Target sequence, the endolytic peptidoglycan transglycosylase RlpA from Hyphomicrobiales: MTQITHRAPAATLLLLALGLAACGSGPRQCGKASWYELTSRTASGEYANPEAMTAAHRSLPFGTKVEVQNLRNGRTAVVRINDRGPYGGGRVIDVTRAAADRLGFRRDGIAPVRIRALSGGELRGGSC

Starting sequence, a 90-residue minibinder: MIIQVRFRAYLEEPGHPPLSIDKLENFEIDEESERELAEDILLNVLDRLRERGYSPEEAVERAAEIVAEIPFFAEHFSEEEIERLLRRLQ

The two are predicted to dock like this:
Amino acid sequence: MTQITHRAPAATLLLLALGLAACGSGPRQCGKASWYELTSRTASGEYANPEAMTAAHRSLPFGTKVEVQNLRNGRTAVVRINDRGPYGGGRVIDVTRAAADRLGFRRDGIAPVRIRALSGGELRGGSC
Amino acid sequence: MIIQVRFRAYLEEPGHPPLSIDKLENFEIDEESERELAEDILLNVLDRLRERGYSPEEAVERAAEIVAEIPFFAEHFSEEEIERLLRRLQ
């Protein structure tokens, strides 16, 4: 027996006519960070843990360590890539709640960041 | 403006591991961002369906069913528009 159960997200969507320019769409190593909570598996197959220092990235190999710097306040954190996305809004990385707390943008929700892949991978090229 | 968007979905069928999504996302929204938010949600659903072994055609069908009940999608997109977006995002 096939059981399909949908639960509409408790999404509060507010459509506003705001003329905000996307920040950080220049060099491939800069952009915006967001944070998210997930209570199911990430794209790597591991269960999400909002208290872990992990993040989603569109293309970096799972397991890659990434240094994230919040450009607004200068704080840094290292996260491990275990998920895919984000896909839009000029965002280059989507971190856990714990990482957003350490980076100092949890309350704001979004921050301009510079990211740099650490050992084990090649992240070369552009500047911000 | 920055908003918090939460969406939940559940799908369980024989032959596939159950899909369960409960995601709170922070998203910057402006007049031009409605499509971007839609595509972000659709890609996340497609990623999860692929992880559970759905074929590309099955994934489009199930993703369309899942998001059709979400008020944001029901209010802004027709079923045909959603399917067209899903096929393009594959």

The site combines an exposed strand edge, around target S34 to L38, with the loops carrying target T39 to A43 and D83 to R91. Binder strand 2 pairs with that edge through backbone hydrogen bonds. Binder helix 1 lies against the loops, meeting the ring of target Y87 and the charges of target D83 and R91. Below, RlpA residues are marked "target", and all other residues belong to the binder. Every structure and outcome here is predicted, and none is measured.

Round 1 begins with the starting design as the current lead. After A9→P and H76→S, the binder is predicted to hold the target far more loosely. Neither A9 in strand 1 nor H76 in a loop has a steady target partner, and the variant cannot be placed reliably. Proline lacks the backbone NH used in strand pairing and may disturb the sheet, though its effect is not separated from the serine's.

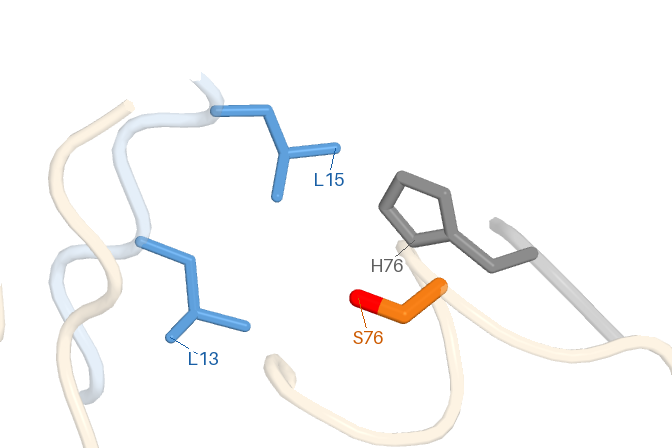
H76→S on the earlier pose near target L13 and L15, with the old side chain gray, the new one orange and target residues blue. Here and below, any dashes link polar atoms that lie close in one sampled model; the description keeps to bonds found in a majority of the models.

Round 2 tries Y10→A and L11→I, and the computed binding verdict is unfavorable. Both strand 1 positions lack lasting target contacts in the current lead, and the variant's placement is uncertain. Losing an aromatic ring could loosen the binder's own fold, but the contacts offer no explanation.

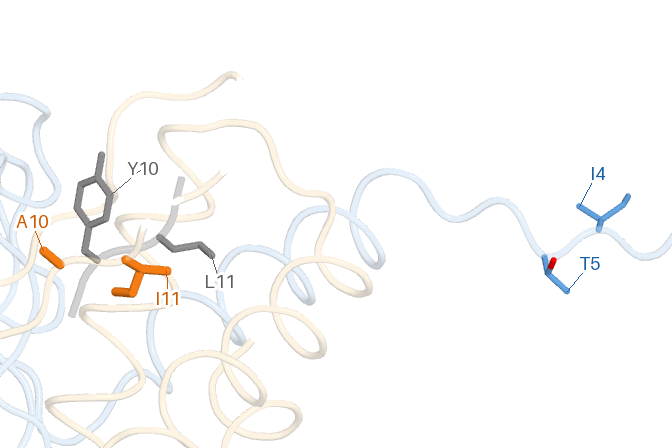
Y10→A and L11→I, with target I4 and T5.

With L11→Y and I21→N in round 3, the modelled binder appears to bind much less tightly. L11 has no regular partner, I21 in strand 2 only grazes target S40, and no dependable complex emerges. Asparagine suits strands less well than isoleucine, so the pairing strand may suffer, although the bulkier tyrosine could also be responsible.

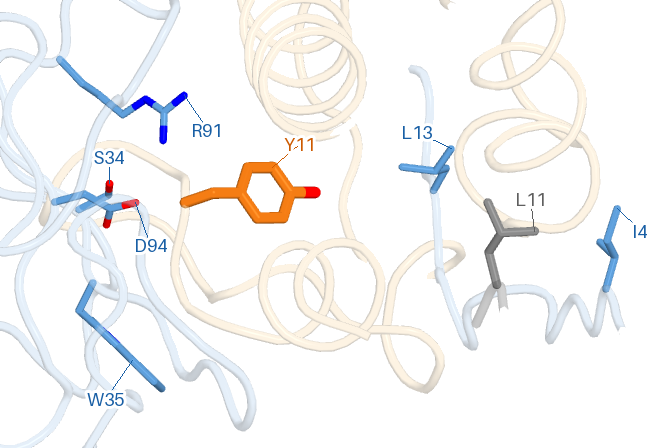
L11→Y on the earlier pose, with target I4, L13, S34, W35, R91 and D94.

In the round 4 prediction, the variant with I2→R and E28→D binds less favorably than the current lead. I2 normally rests against target I110, while E28 forms a salt bridge with target K32. The mutations put a charge at a hydrophobic contact and shorten the acid, but the new arrangement is too uncertain to show which matters.

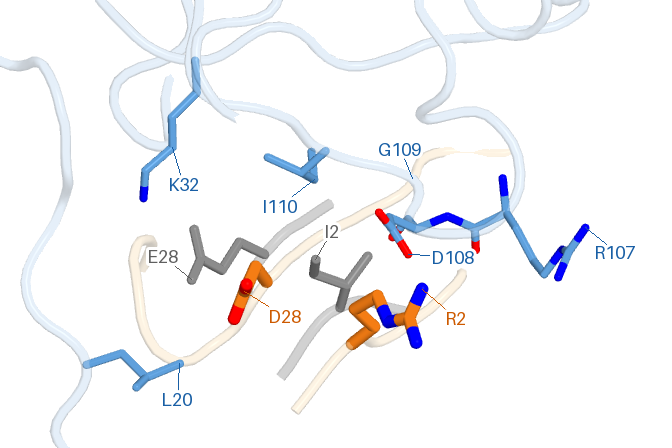
I2→R and E28→D on the earlier pose, near target K32, G109 and I110.

In round 5, pairing V5→W with E65→L is predicted to be highly detrimental to binding. Neither V5 in strand 1 nor E65 in helix 2 steadily engages the target, and the variant finds no clear docking position. A large ring or a lost charge might upset the fold, which would be an indirect effect.

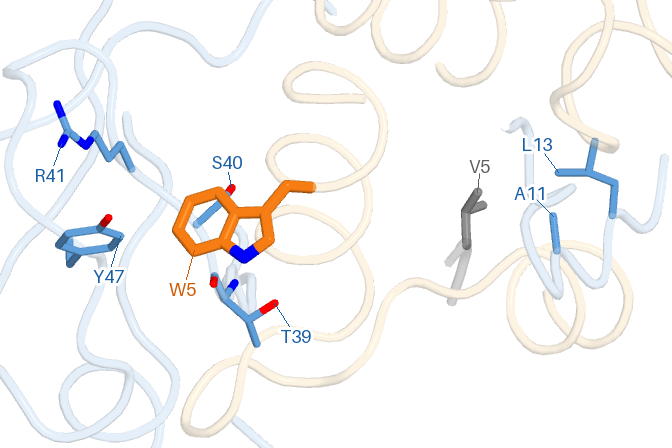
V5→W on the earlier pose, near target T39, S40, R41 and Y47.

After R6→V and D30→F in round 6, the binder is expected to grip far more loosely than the current lead. Two charged residues, in strand 1 and a loop, become hydrophobic. Neither has a persistent target contact beforehand, and the resulting pose is unreliable, so the cause remains open.

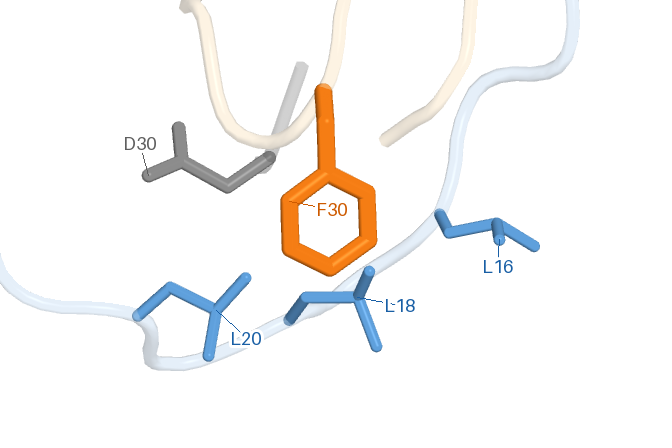
D30→F on the earlier pose, with target L16, L18 and L20.

For E13→D and E28→Q in round 7, the predicted verdict is strongly unfavorable. Loop residue E13 has no stable partner, while neutral glutamine cannot reproduce the salt bridge from E28 to target K32. That lost attraction is a plausible contributor, though there is no trustworthy pose to check it against.

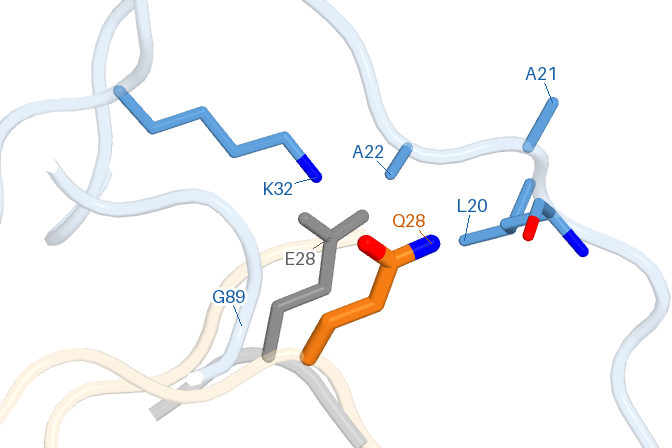
E28→Q on the earlier pose, near target K32 and G89.

With E28→D and E51→R in round 8, the modelled binder appears to bind much more tightly. In helix 1, R51 keeps the contact that E51 makes with target A43 and also reaches target F62, despite the like charge of target R84 nearby. D28 gives up target K32 and only brushes target I110. As the pose shifts, E31 takes over the salt bridge to target K32, E32 meets target G89 and pairs with target R91, and D47 loses its hydrogen bond to target Y87.

Arginine's long side chain and flat end group may suit the aromatic patch, but neither mutation is tested alone. Both carry forward in the current lead.

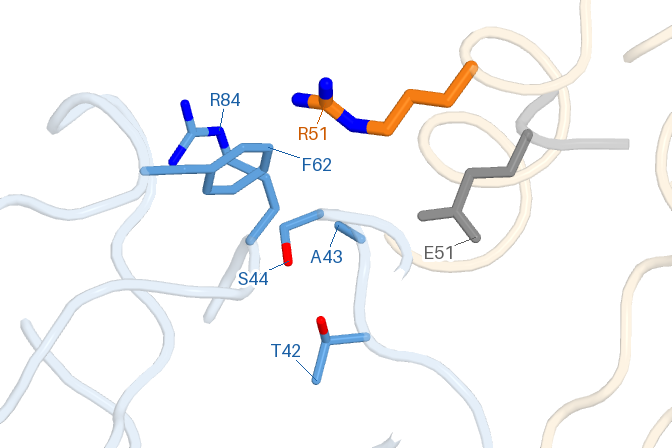
E51→R, with target T42, A43, S44, F62 and R84.

As computed in round 9, the variant with I2→R and K23→R binds far less favorably than the current lead. Beforehand, I2 touches target I110 and K23 lies across target Y36 and L38. Bulky charged groups may fit these largely nonpolar contacts poorly, although the variant gives no credible pose to inspect.

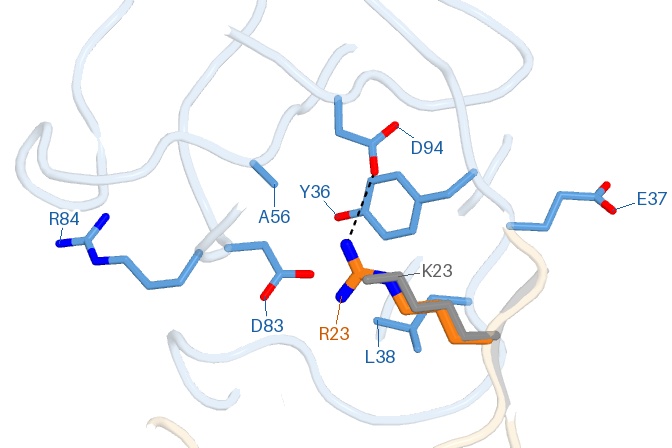
K23→R, near target Y36, L38, D83 and D94.

Applied together in round 10, N26→Y and D40→M are predicted to be very harmful to binding. N26 hydrogen-bonds to the backbone of target W35 and sits against target W35 and G109. D40 bonds to the backbone of target Y87 and G88 and forms a salt bridge with target R91. The new placement is unresolved, but tyrosine and methionine probably cannot replace these compact polar links.

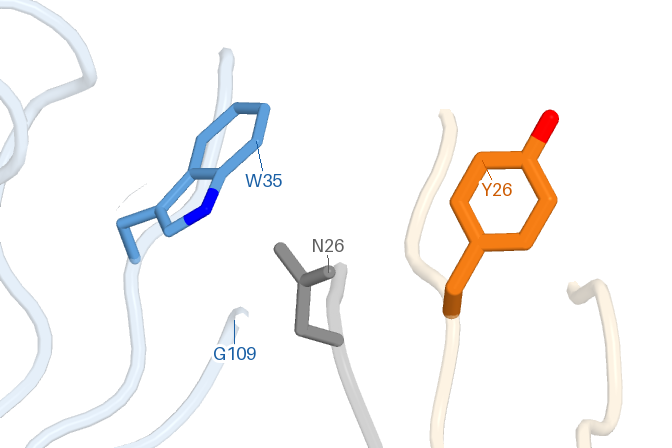
N26→Y on the earlier pose, with target W35 and G109.

After S20→E and F72→E in round 11, the binder is predicted to hold on more tightly than the current lead. E20 retains the backbone hydrogen bond to target S40 and adds packing against it, plausibly through its longer side chain. Loop position 72 has no steady contact before or after, while L89 in helix 3 newly meets target Y87. The credit cannot be divided, and both mutations join the current lead.

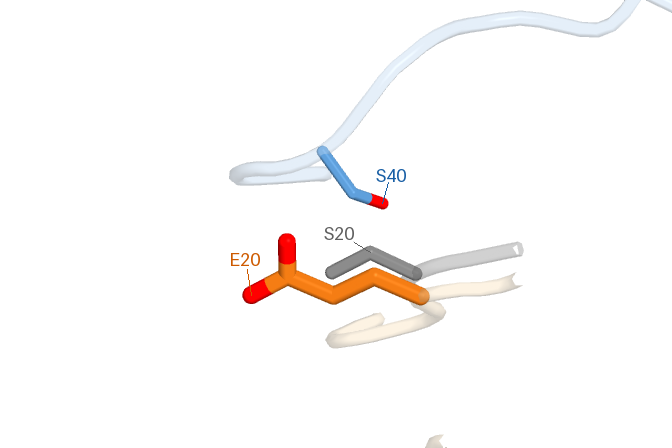
S20→E, with target S40.

Round 12 combines K23→R with D40→I, and the computed verdict is strongly unfavorable. R23 stays on target Y36 and L38 and even adds salt bridges to target D83 and D94. I40, however, merely leans on target G88, abandoning the hydrogen bond to target Y87 and the salt bridge to target R91. E25 also loses target S34 and R91. Stripping acidic partners from target R91 may cost more than the new contacts return.

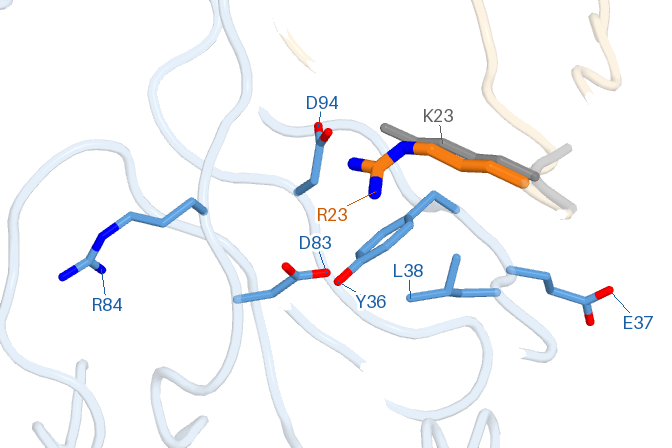
K23→R, with the old binder laid onto the new pose, near target Y36, L38, D83 and D94.

With K23→F and R51→K in round 13, the modelled binder appears to bind far less tightly. F23 keeps target L38 but loses target Y36. K51 stays on target A43 and bonds to its backbone, yet no longer reaches target F62. The binder shifts, and E32 loses its hydrogen bond to target G89. Positive charge alone may be insufficient at position 51, though the phenylalanine confounds that reading.

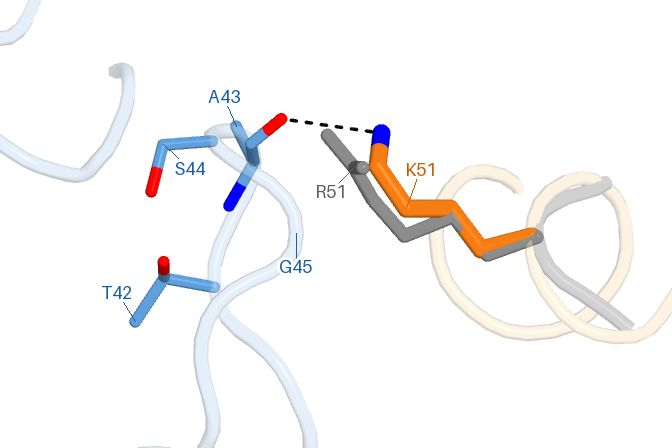
R51→K, with the old binder laid onto the new pose, near target T42, A43, S44 and G45.

In the round 14 prediction, the variant with I21→R and L43→G binds much less favorably than the current lead. I21 only skims target S40, whereas L43 rests on target Y87. No convincing pose results. Glycine removes that packing side chain and tends to destabilize helices, either of which could contribute.

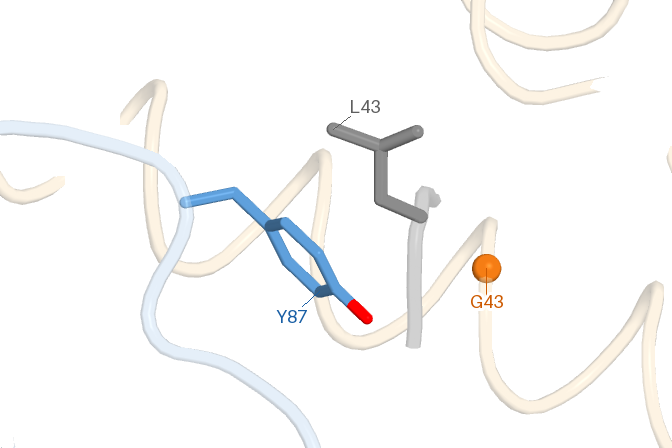
L43→G on the earlier pose, with target Y87.

In round 15, L43→Y with D47→E is predicted to be detrimental to binding. Both positions keep their partners, target Y87 and R84 respectively. The pose moves, however, bringing E34 against target L15 and breaking the hydrogen bond from E32 to target G89. The larger side chains may nudge helix 1 out of a better fit.

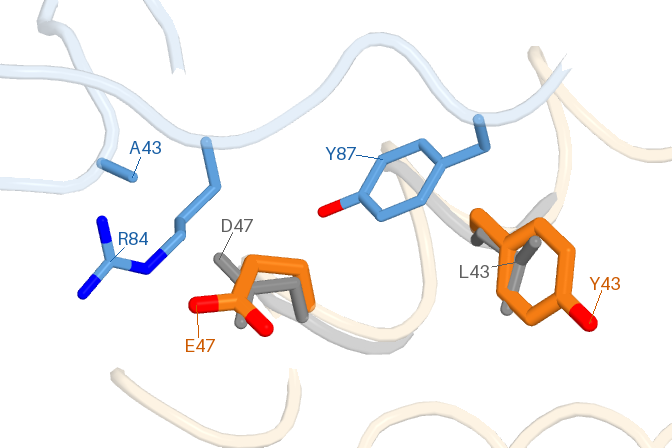
L43→Y and D47→E, with the old binder laid onto the new pose, near target A43, R84 and Y87.

After R48→E and R51→H in round 16, the binder is expected to hold on far more loosely. R48 bonds to the backbone of target R41 and forms a salt bridge with target D83, while E48 only grazes target L38 and S40. H51 contacts target R41 and A43 but misses target F62. E20, E32 and D47 also lose contacts. Charge reversal near target D83 is a likely contributor, alongside the shorter reach of histidine.

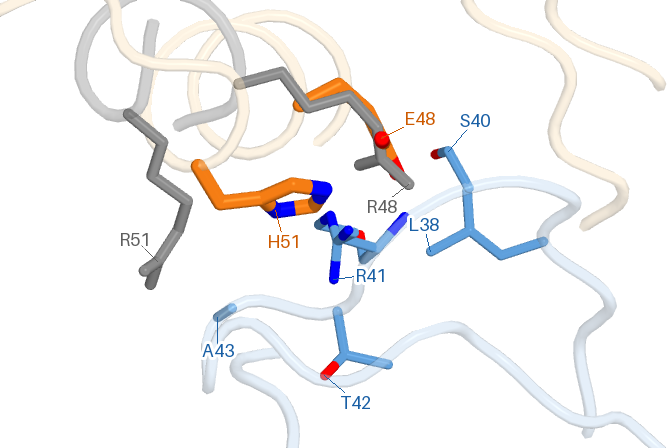
R48→E and R51→H, with the old binder laid onto the new pose, near target L38, S40, R41 and A43.

For I2→R and L24→I in round 17, the predicted verdict is unfavorable. R2 leaves target I110 for target G109 and a hydrogen bond to the backbone of target R107. I24 preserves backbone pairing with target E37, and N26 gains such pairing with target W35. Every variant containing R2 falls behind, which suggests a preference for hydrophobic packing here, although each carries a second mutation.

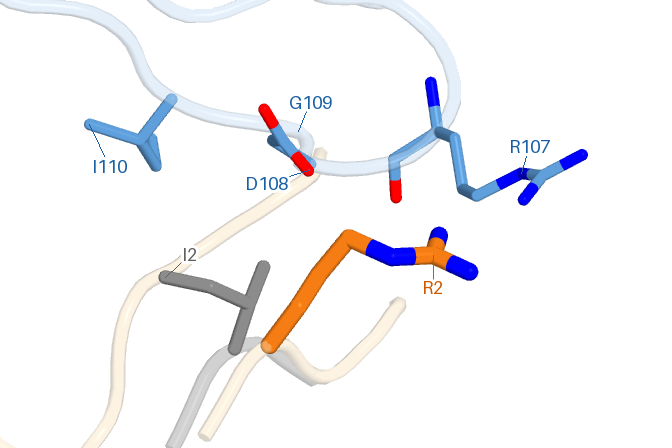
I2→R, with target R107, D108, G109 and I110.

With L37→I and N44→F in round 18, the modelled binder appears to bind more tightly. Position 37 has no lasting contact in either form. N44 lightly touches target R84 and Y87, and F44 is just as marginal against target L38 and Y87. Further along, R48 gains packing on target T42 and A43. Helix 1 may settle better, since the mutated residues' own contacts explain little. Both mutations enter the current lead.

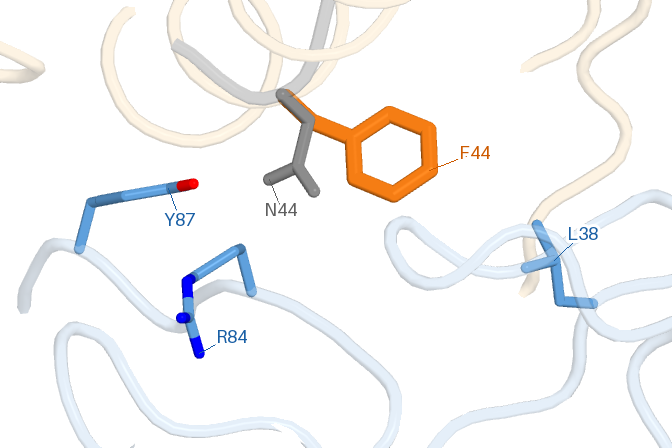
N44→F, with target L38, R84 and Y87.

As computed in round 19, the variant with D22→L and K23→F binds less favorably than the current lead. L22 touches target T39 without the backbone pairing that D22 makes. F23 trades packing on target Y36 and L38 for glancing contact with target E37 and L38. The pose shifts, E20 loses its bond to target S40, and E25 and N26 change partners, suggesting that strand 2 sits less well along the target's edge.

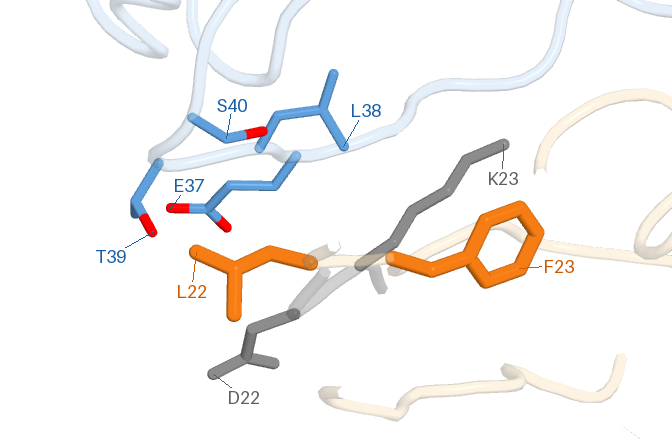
D22→L and K23→F, with the old binder laid onto the new pose, near target E37, L38, T39 and S40.

The best design overall comes from round 18 and carries S20→E, E28→D, L37→I, N44→F, E51→R and F72→E. It is predicted to bind far better than the start, and its interface is modelled with confidence.

Its sequence: MIIQVRFRAYLEEPGHPPLEIDKLENFDIDEESEREIAEDILLFVLDRLRRRGYSPEEAVERAAEIVAEIPEFAEHFSEEEIERLLRRLQ

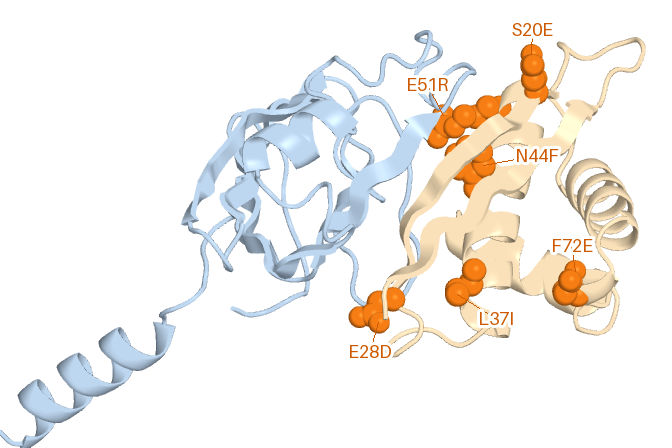
The whole final complex, with the target pale blue, the binder pale orange and side chains that differ from the start as orange spheres.

Against this target, the predictions favor an edge strand whose backbone, at positions 20, 22 and 24, bonds to target S40, T39 and E37. Along it, they favor lysine at 23 over target Y36 and L38, an acid at 25 and a compact polar residue at 26 beside target W35. A hydrophobic residue at 2 covers target I110. Acids at 25, 32 and 40 surround target R91, and another at 31 meets target K32. On helix 1, the preferred side chains are leucine at 43 against target Y87, arginine at 48 for target D83, and arginine at 51 spanning target A43 and F62.

Because the mutations come in pairs, these individual preferences remain inferences. The predictions argue against hydrophobic replacements for D40, arginine at 2, arginine or phenylalanine at 23, glycine or tyrosine at 43, an acid at 48 and shorter residues at 51. They also discourage drastic changes to strand 1, even at positions with no steady target contact.